# Design review: a minibinder for an AAA-type ATPase core domain

The target is an ATPase AAA-type core domain-containing protein.

Target sequence: MTQLVTAAFEEAFNQASKFKSASGPARGGVILLVDEADALAQSRESDQMHHEDRAGVNAFIRGIDRLANARLPITVIMCTNRLNALDPAVRRRAADILEFQRPDDNQRSHILTQSFSEIGFRSSDLQELVLATGKSAKGYGFTYSDITQRLIPTIILDAYPNKSIEASRAIQIAKAMSATPPFNDK

Starting binder sequence: MRIIEFKGDPEEAIAAVLREAKDKGYEEFIVAHGELAKISSAGPDDDPDDPDAYVVRFTNGSEVRVRR

This is the structural model for those sequences.
């Protein structure tokens, strides 16, 4: 892991240096994208972390610090749904933390109608799903991903292969499912 | 980790990367360091005809619309 992290930063720096501009803003650059950043740079304070994993997190922090000292056209973007699992030193180096806003009642209604109206869910059933996925039911509403990648597939697979998809069961599943908490959930 | 080389406007490149990450199901993003364009916000657009549309706003006032 340490060698892979170090090599990735070195390659990104090498690519970014090709876009230097003598007299104006760069017309190109490099984005270093880190998927599942909490898996790569988890907190080093855990007693369960292996030595090699701690060294990998240290290499990641060194790469970010080197980036901060460089004046190259490069940006690191980390993606996570578990900010609190991220190493505190990595979090402290964040220039910006962005959260996509969650869908409101109308937006959730639109998504749910697209998925279920043609299989016979009534308007009242769809409204119950909207309420079950909303802020008042959960403390914070479902994200787009909670609906499209967790709730809807769970409803479909719960009926597969021998049952029809039923609105009462879908509502039951929605009521039982937890929304993904926001990254500032303290 | 992925290294994404781009030519052209950094705002468009950043917005495209954020769209890809959103399509994968990420809802939270951390910019550790940015010598490129600086992001001020990202979120759903108010367009009722496209509820999946997102707008990325930058500190220089520019906006890029990101579609699913």
């Amino acid at each position: 892991m340490t060698q892979l992290v170090t090599a990735a930063f070195e390659e990104a720096f090498n690519q970014a240096s090709k876009f230097k501009s003598a007299s104006g803003p760069a017309r190109g650059g490099v984005i270093l994208l880190v998927d599942e950043a909490d898996a790569l740079a988890q907190s080093r304070e855990s007693d369960q972390m292996h030595h090699e994993d701690r060294a990998g997190v240290n290499a990641f922090i060194r790469g970010i610090d080197r980036l901060a000292n460089a004046r190259l056209p490069i940006t690191v973007i980390m993606c996570t749904n578990r900010l609190n699992a991220l190493d505190p030193a990595v979090r402290r180096r964040a220039a910006d933390i962005l959260e996509f806003q969650r869908p409101d009642d109308n937006q959730r209604s639109h998504i749910l109608t697209q998925s279920f109206s043609e299989i016979g869910f009534r308007s009242s059933d769809l409204q119950e799903l909207v309420l079950a996925t909303g802020k008042s039911a959960k403390g914070y509403g479902f994200t787009y991903s909670d609906i499209t990648q967790r709730l809807i597939p769970t409803i479909i697979l719960d009926a597969y292969p021998n049952k029809s998809i039923e609105a009462s069961r879908a509502i039951q599943i929605a009521k039982a499912m937890s929304a993904t908490p926001p990254f500032n959930d303290k | 980790m992925r290294i994404i080389e781009f030519k052209g406007d950094p705002e468009e490149a950043i917005a495209a990367v954020l769209r890809e990450a959103k399509d994968k199901g990420y809802e939270e993003f951390i910019v550790a360091h940015g010598e490129l364009a600086k992001i001020s916000s990202a979120g759903p657009d108010d367009d009722p005809d496209d509820p999946d549309a997102y707008v990325v706003r930058f500190t220089n006032g520019s906006e890029v619309r990101v579609r699913r």

All structures and mutation effects described here are computed predictions, not measurements.

## 1. Phe29Val

Phe29Val, in the binder's second strand, is predicted to improve binding and becomes the reference. Valine keeps the backbone hydrogen bond to target Leu98 and the contact with target Phe100, but gives up the ring's packing against Cys79 and Leu98. Binder Leu18 now reaches target Leu98, suggesting that a smaller, strand-favoring side chain lets the binder's helix settle closer.

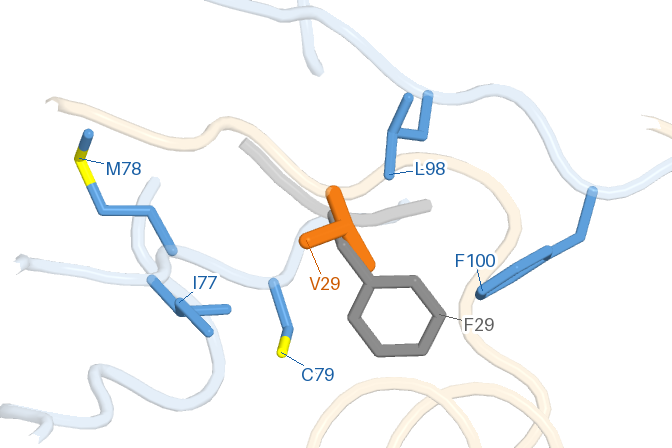
Phe29Val beside target Cys79, Leu98 and Phe100, with the old side chain gray, the new one orange and target residues blue. The close-ups each come from a single predicted structure, whose polar contacts are dashed; only those that persist from model to model count as bonds in the text.

## 2. Glu27Asp and Gly34Ser

Together, Glu27Asp and Gly34Ser are expected to enhance affinity, and both are carried forward. In the loop before the second strand, Asp27 keeps the backbone bonds to target Asn81 and Phe100 and adds a hydrogen bond to Thr143. At the strand's far end, Ser34 trades a backbone bond with target Ile74 for packing and a hydrogen bond with Thr75. Each short polar residue finds a threonine partner, so either could account for the gain.

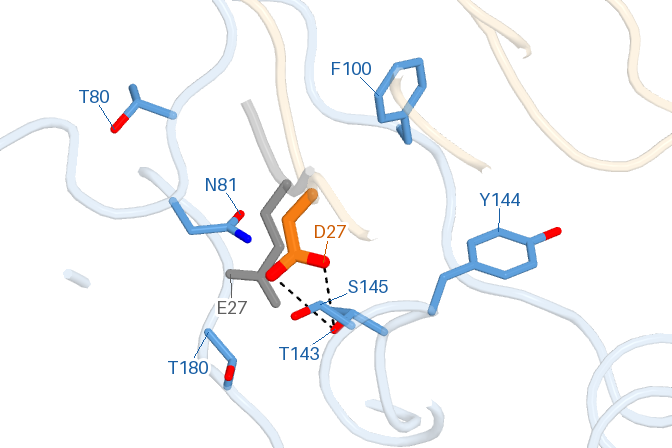
Glu27Asp with target Asn81, Phe100 and Thr143.

## 3. Lys22Leu and Asp27Ile

The predicted effect of Lys22Leu with Asp27Ile is negative, and the reference stands. In the binder's helix, Leu22 touches target Phe100 but no longer Tyr144. Ile27 keeps its backbone bonds and rests against target Asn81, but its hydrocarbon side chain cannot hydrogen-bond to Thr143. That loss is a plausible cause, although this variant does not separate the mutations.

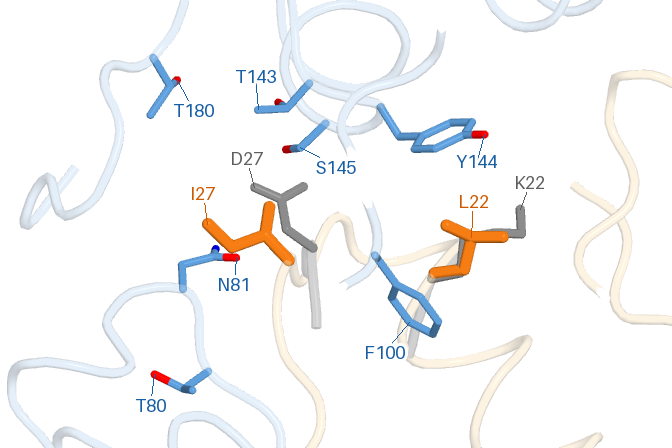
Asp27Ile and Lys22Leu near target Asn81, Phe100, Thr143 and Tyr144.

## 4. Ile3Val and Ile4Phe

Predicted binding is essentially unchanged by Ile3Val and Ile4Phe, so neither is kept. In the binder's first strand, Val3 covers the same target helix residues as isoleucine: Ala8, Glu11 and Ala12. Phe4 loses packing with target Ile31 but retains the backbone bond to it and the contact with Leu33. Preserved strand pairing may explain the tolerance.

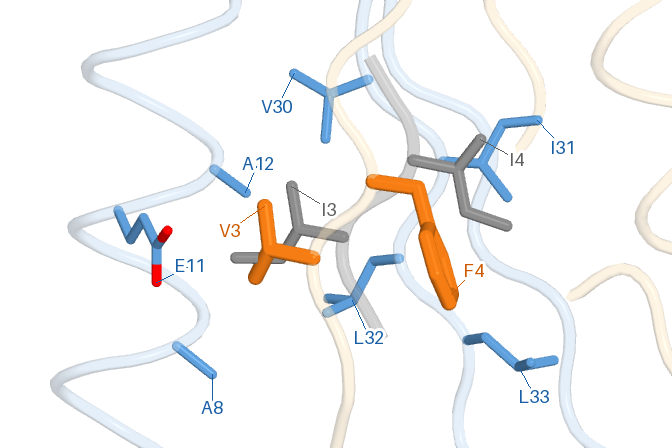
Ile3Val and Ile4Phe against target Ala8, Glu11, Ala12, Ile31 and Leu33.

## 5. Glu5Arg and Leu18Phe

Combining Glu5Arg with Leu18Phe is predicted to impair binding, and the pair is dropped. Glu5, in the first strand, forms a salt bridge with target Lys18 and lies against Phe19. Arginine reverses the charge, loses both contacts and meets target Gln15 instead. In the binder's helix, Phe18 touches target Leu98 and Phe100 just as leucine does. The cost could come from the charge reversal, the added bulk or both.

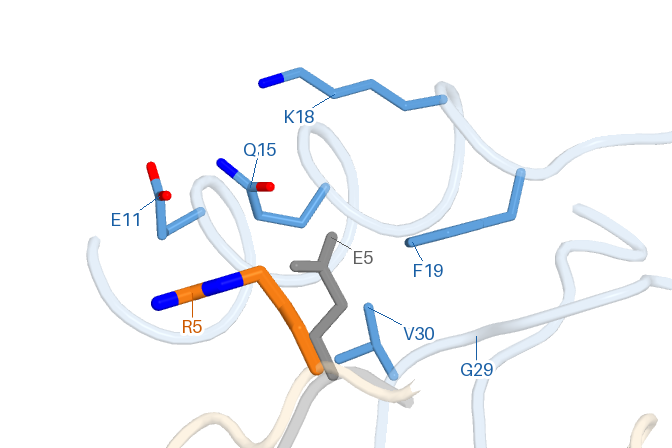
Glu5Arg near target Gln15, Lys18 and Phe19.

## 6. Lys22Leu and Pro44Asp

Lys22Leu with Pro44Asp is predicted to be tolerated, without displacing the reference. Leu22 again loses target Tyr144. Pro44, in the third strand, sits against target Gln101, Arg102 and Gln107, whereas aspartate only grazes Gln107, so that packing appears dispensable. Tolerance of Leu22 here also points to Asp27Ile as the likelier liability in variant 3.

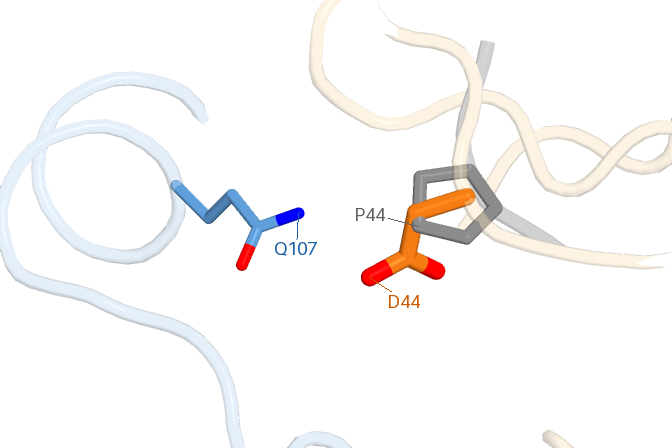
Pro44Asp beside target Gln107, with the old binder overlaid on the new pose.

## 7. Ala32Ile

Ala32Ile is expected to reduce affinity, so alanine stays. This second-strand residue fits against target Val76 and Met78. Isoleucine keeps the backbone bond to Val76 but packs against target Ile64 and Leu67 instead, while neighboring binder His33 loses its own backbone bond to Val76 and its contact with Leu67. The larger side chain probably pries the paired strands apart locally.

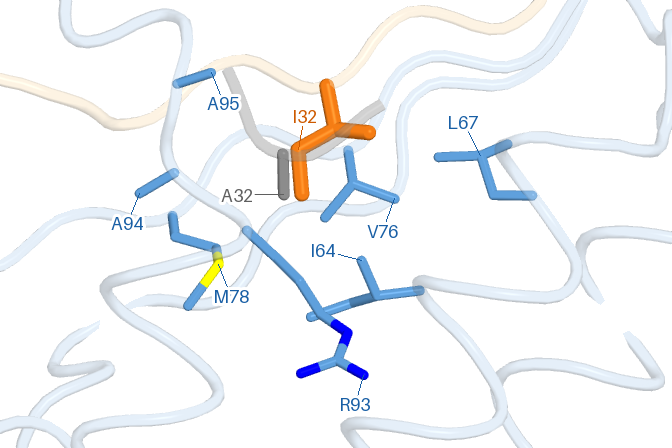
Ala32Ile among target Ile64, Leu67, Val76 and Met78.

## 8. Lys22Phe

On its own, Lys22Phe leaves predicted binding about the same and is not adopted. Lysine reaches from the binder's helix to target Phe100 and Tyr144, whereas phenylalanine meets only Phe100. A ring is chemically compatible with this aromatic patch but seems to offer no advantage in this background.

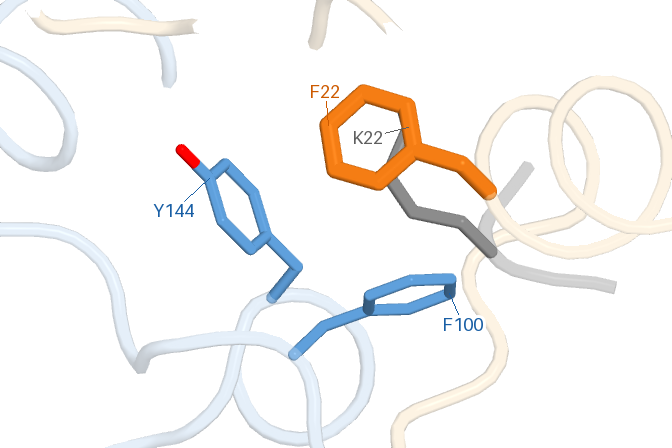
Lys22Phe beside target Phe100 and Tyr144.

## 9. Lys22Phe and Tyr54Leu

Pairing Lys22Phe with Tyr54Leu is predicted to be advantageous, and this variant becomes the reference. Phe22 now contacts both target Phe100 and Tyr144, while Leu54, in the fourth strand, preserves tyrosine's contact with Phe100. Because Lys22Phe alone is neutral, the gain comes from Tyr54Leu or from the combination. The smaller leucine may leave room for the new ring to settle.

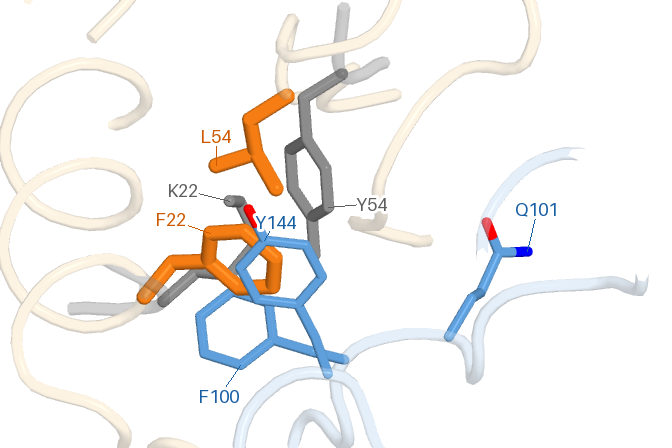
Lys22Phe and Tyr54Leu around target Phe100, Gln101 and Tyr144.

## 10. Met1Ile and Leu18Tyr

Predicted binding is reduced by Met1Ile with Leu18Tyr, and neither is retained. The binder's flexible Met1 extends among target Val5, Ala8, Phe9, Leu32, Val34, Leu40 and Phe60. The shorter, branched isoleucine misses both phenylalanines. Binder Tyr18 keeps the contacts with target Leu98 and Phe100 but brings bulk and a hydroxyl to a nonpolar patch. Either change could be responsible.

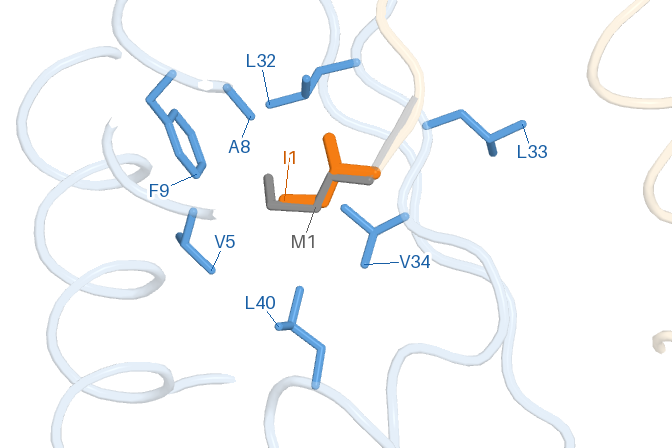
Met1Ile among target Val5, Phe9, Leu32, Val34 and Leu40.

## 11. Ile30Val

The predicted effect of Ile30Val is neutral, and the reference keeps isoleucine. Valine preserves the second strand's backbone bond to target Met78 and its packing with Met78 and Ala94, losing only Leu83. The reach of the extra methyl group apparently adds little.

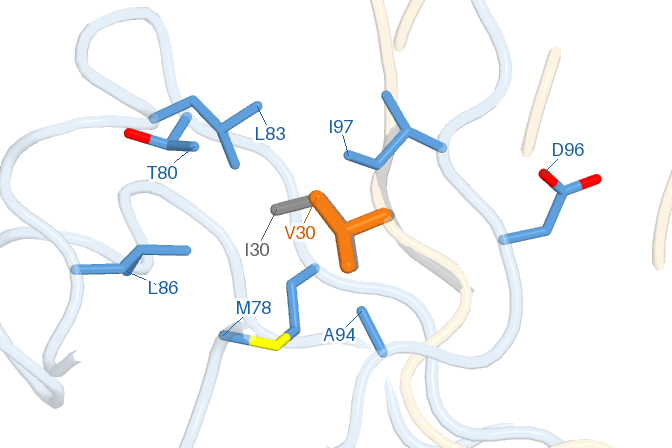
Ile30Val with target Met78, Leu83 and Ala94.

## 12. Ala21Leu

Ala21Leu is expected to leave affinity much as it is, and is not carried forward. Alanine in the binder's helix only brushes target Cys79 and Phe100, while leucine packs against target Leu33 and Cys79. Binder Tyr26 meanwhile loses its hydrogen bond to the backbone of target Glu36, which may offset the added packing.

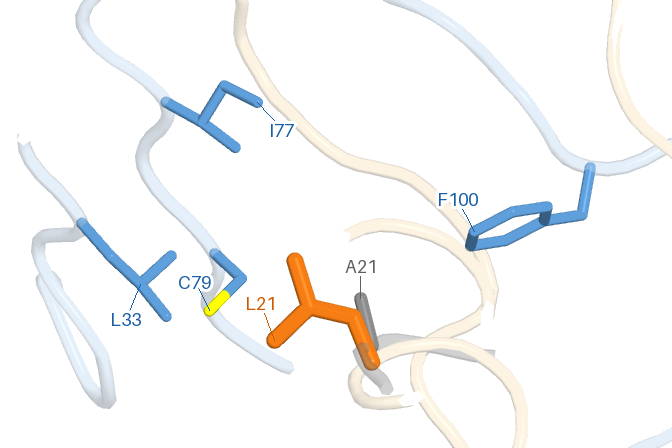
Ala21Leu near target Leu33, Cys79 and Phe100.

## 13. Asp23His and Ala42Arg

Asp23His with Ala42Arg is predicted to be damaging, so the reference holds. In the helix, His23 gives up only a marginal contact with target Gln149. The third strand changes more: Ala42 lies against target Phe100 and pairs with the backbone of Gln101, whereas arginine contacts target Leu98 and forms a salt bridge with Asp96. The new partners suggest a shifted pose for which the salt bridge does not compensate, though His23 may contribute.

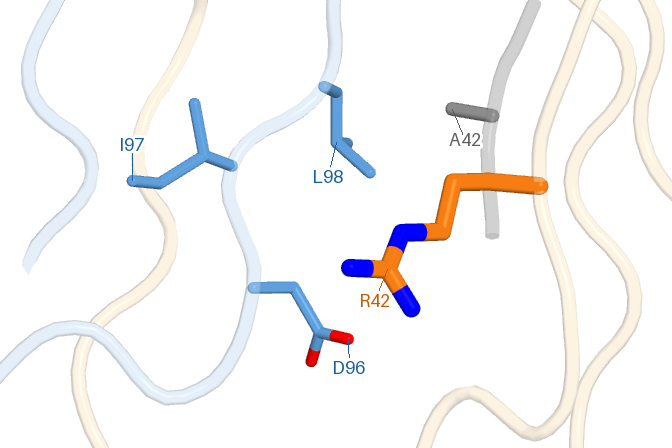
Ala42Arg near target Asp96, Ile97 and Leu98, with the old binder overlaid on the new pose.

## 14. Glu5Asn and His33Met

With Glu5Asn and His33Met, predicted binding is about level, and neither is adopted. Asn5 exchanges target Lys18 and Phe19 for a hydrogen bond and packing with Gln15. In the second strand, Met33 keeps histidine's contacts and adds target Ala68 and Ile74. Either the salt bridge to target Lys18 is dispensable or the extra hydrophobic packing masks its loss.

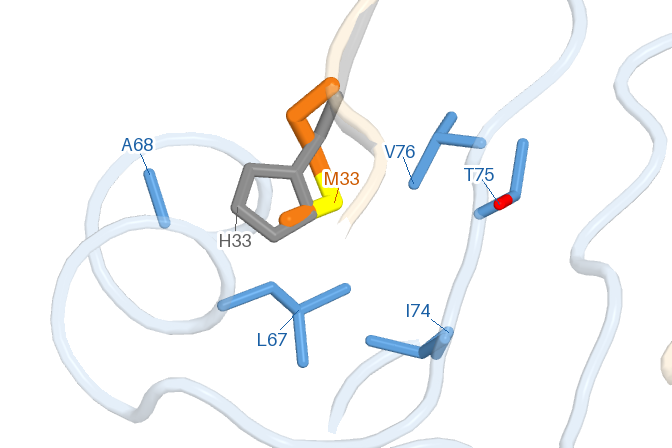
His33Met among target Leu67, Ala68, Ile74 and Val76.

## 15. Ile4Phe and Glu35Asp

Ile4Phe and Glu35Asp are predicted to be tolerated, leaving the reference in place. Phe4 again keeps its backbone bond to target Ile31 while losing the packing there. In the loop after the second strand, the shorter Asp35 no longer reaches target Leu72, but still touches Arg71 and bonds to the backbone of Ile74. Backbone pairing may matter more than side-chain size at both sites.

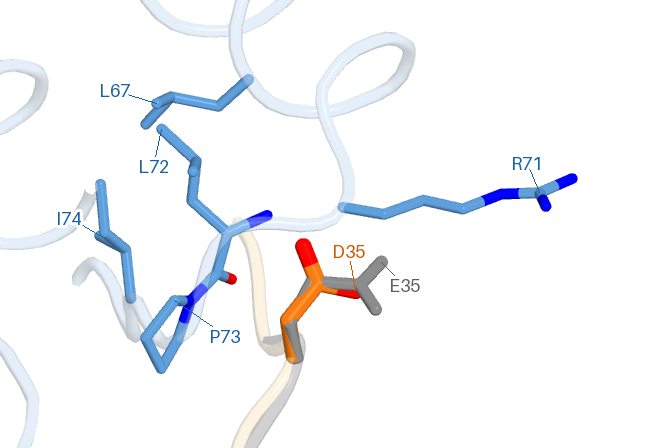
Glu35Asp beside target Arg71, Leu72 and Ile74.

## 16. Arg57Lys

No appreciable change in affinity is expected from Arg57Lys, and arginine remains. This fourth-strand residue just skims target Gln101, and lysine makes no consistent target contact. A swap that conserves charge at the interface's edge probably has little to disturb.

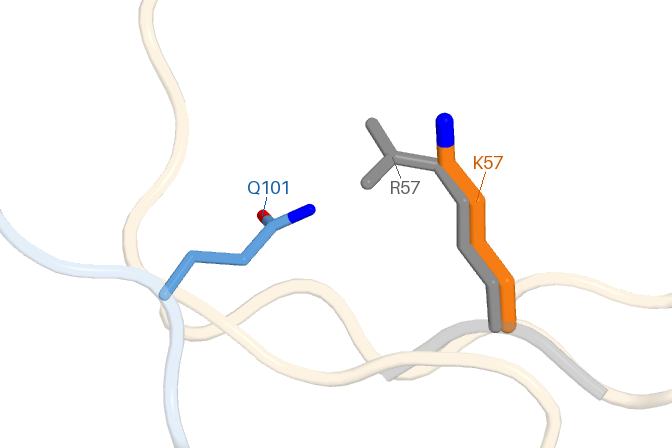
Arg57Lys near target Gln101.

## 17. Lys7Leu and Glu35Asp

Lys7Leu with Glu35Asp has a neutral predicted effect and is not kept. In the first strand, leucine lies against target Phe19 as lysine does, suggesting that this contact relies on hydrocarbon more than on charge. Asp35 again loses target Leu72 without evident cost.

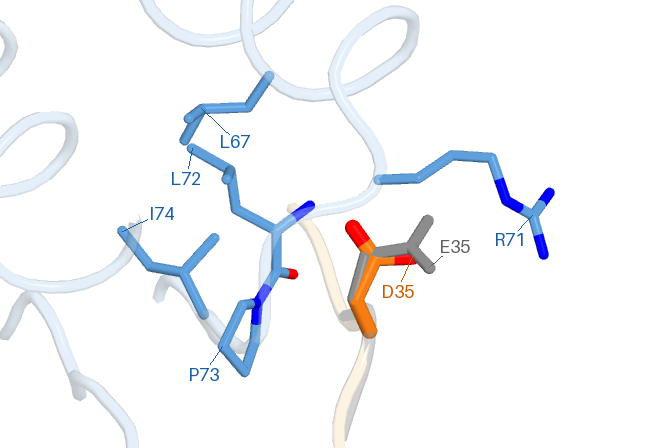
Glu35Asp with target Arg71, Leu72, Pro73 and Ile74.

## 18. Arg2Lys and Asp27Phe

Arg2Lys together with Asp27Phe is predicted to impair binding, and the reference is retained. Lys2 keeps the first strand's backbone bond to target Leu33 but loses the packing. Phe27 contacts target Asn81, Thr143 and Thr180 and removes a like-charge approach to Asp146, yet forfeits the hydrogen bond to Thr143. As in variant 3, nonpolar packing seems a poor substitute for that bond, although Arg2Lys may share the cost.

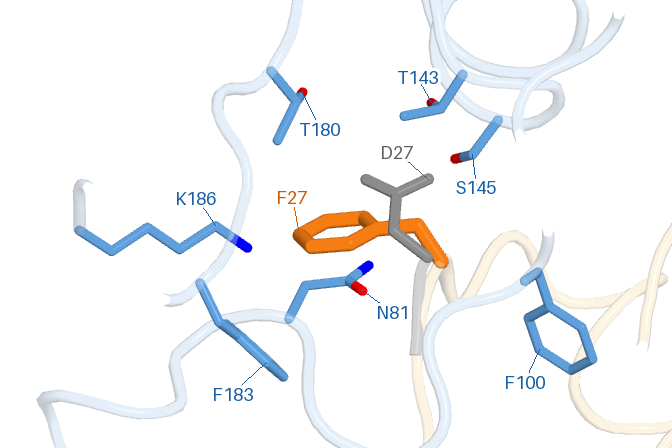
Asp27Phe among target Asn81, Phe100, Thr143 and Thr180.

## Final design and what the target favors

The best design is variant 9, which carries Glu27Asp, Phe29Val, Gly34Ser, Lys22Phe and Tyr54Leu. Its predicted binding is far better than that of the starting binder, and its interface is modelled with confidence.

Final binder sequence: MRIIEFKGDPEEAIAAVLREAFDKGYDEVIVAHSELAKISSAGPDDDPDDPDALVVRFTNGSEVRVRR

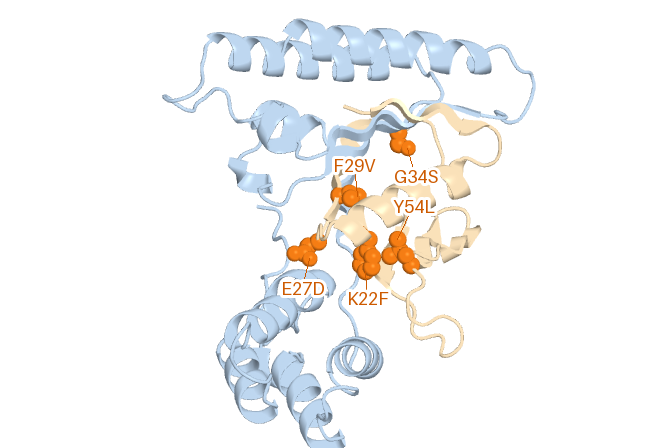
The final complex, with the target pale blue, the binder pale orange and side chains that differ from the start as orange spheres.

The predictions favor a binder built on backbone pairing. Its first strand runs along target Gly29 to Leu33, with binder Met1 reaching into the adjoining hydrophobic pocket. Its second strand pairs with target Val76 and Met78 on one side and Ala95, Asp96 and Leu98 on the other. Compact side chains are favored at two points on this strand: single mutations support valine over phenylalanine at binder position 29 and alanine over isoleucine at 32.

Around target Phe100, the predictions favor a nonpolar cluster of binder Leu18, Phe22, Val29, Ala42 and Leu54, with Phe22 part of a gain only alongside Leu54. They also favor short hydrogen-bonding residues flanking the second strand: binder Asp27 facing target Thr143, and binder Ser34 facing target Thr75. Binder positions 3, 4, 7, 21, 30, 33, 35, 44 and 57 accept the substitutions tried without predicted benefit.

The clearest thing to avoid is bulk at binder positions 29 and 32. On the weaker evidence of paired mutations, the predictions also disfavor hydrophobic residues at 27, aromatic rings at 18, arginine at 5 or 42, and isoleucine in place of Met1.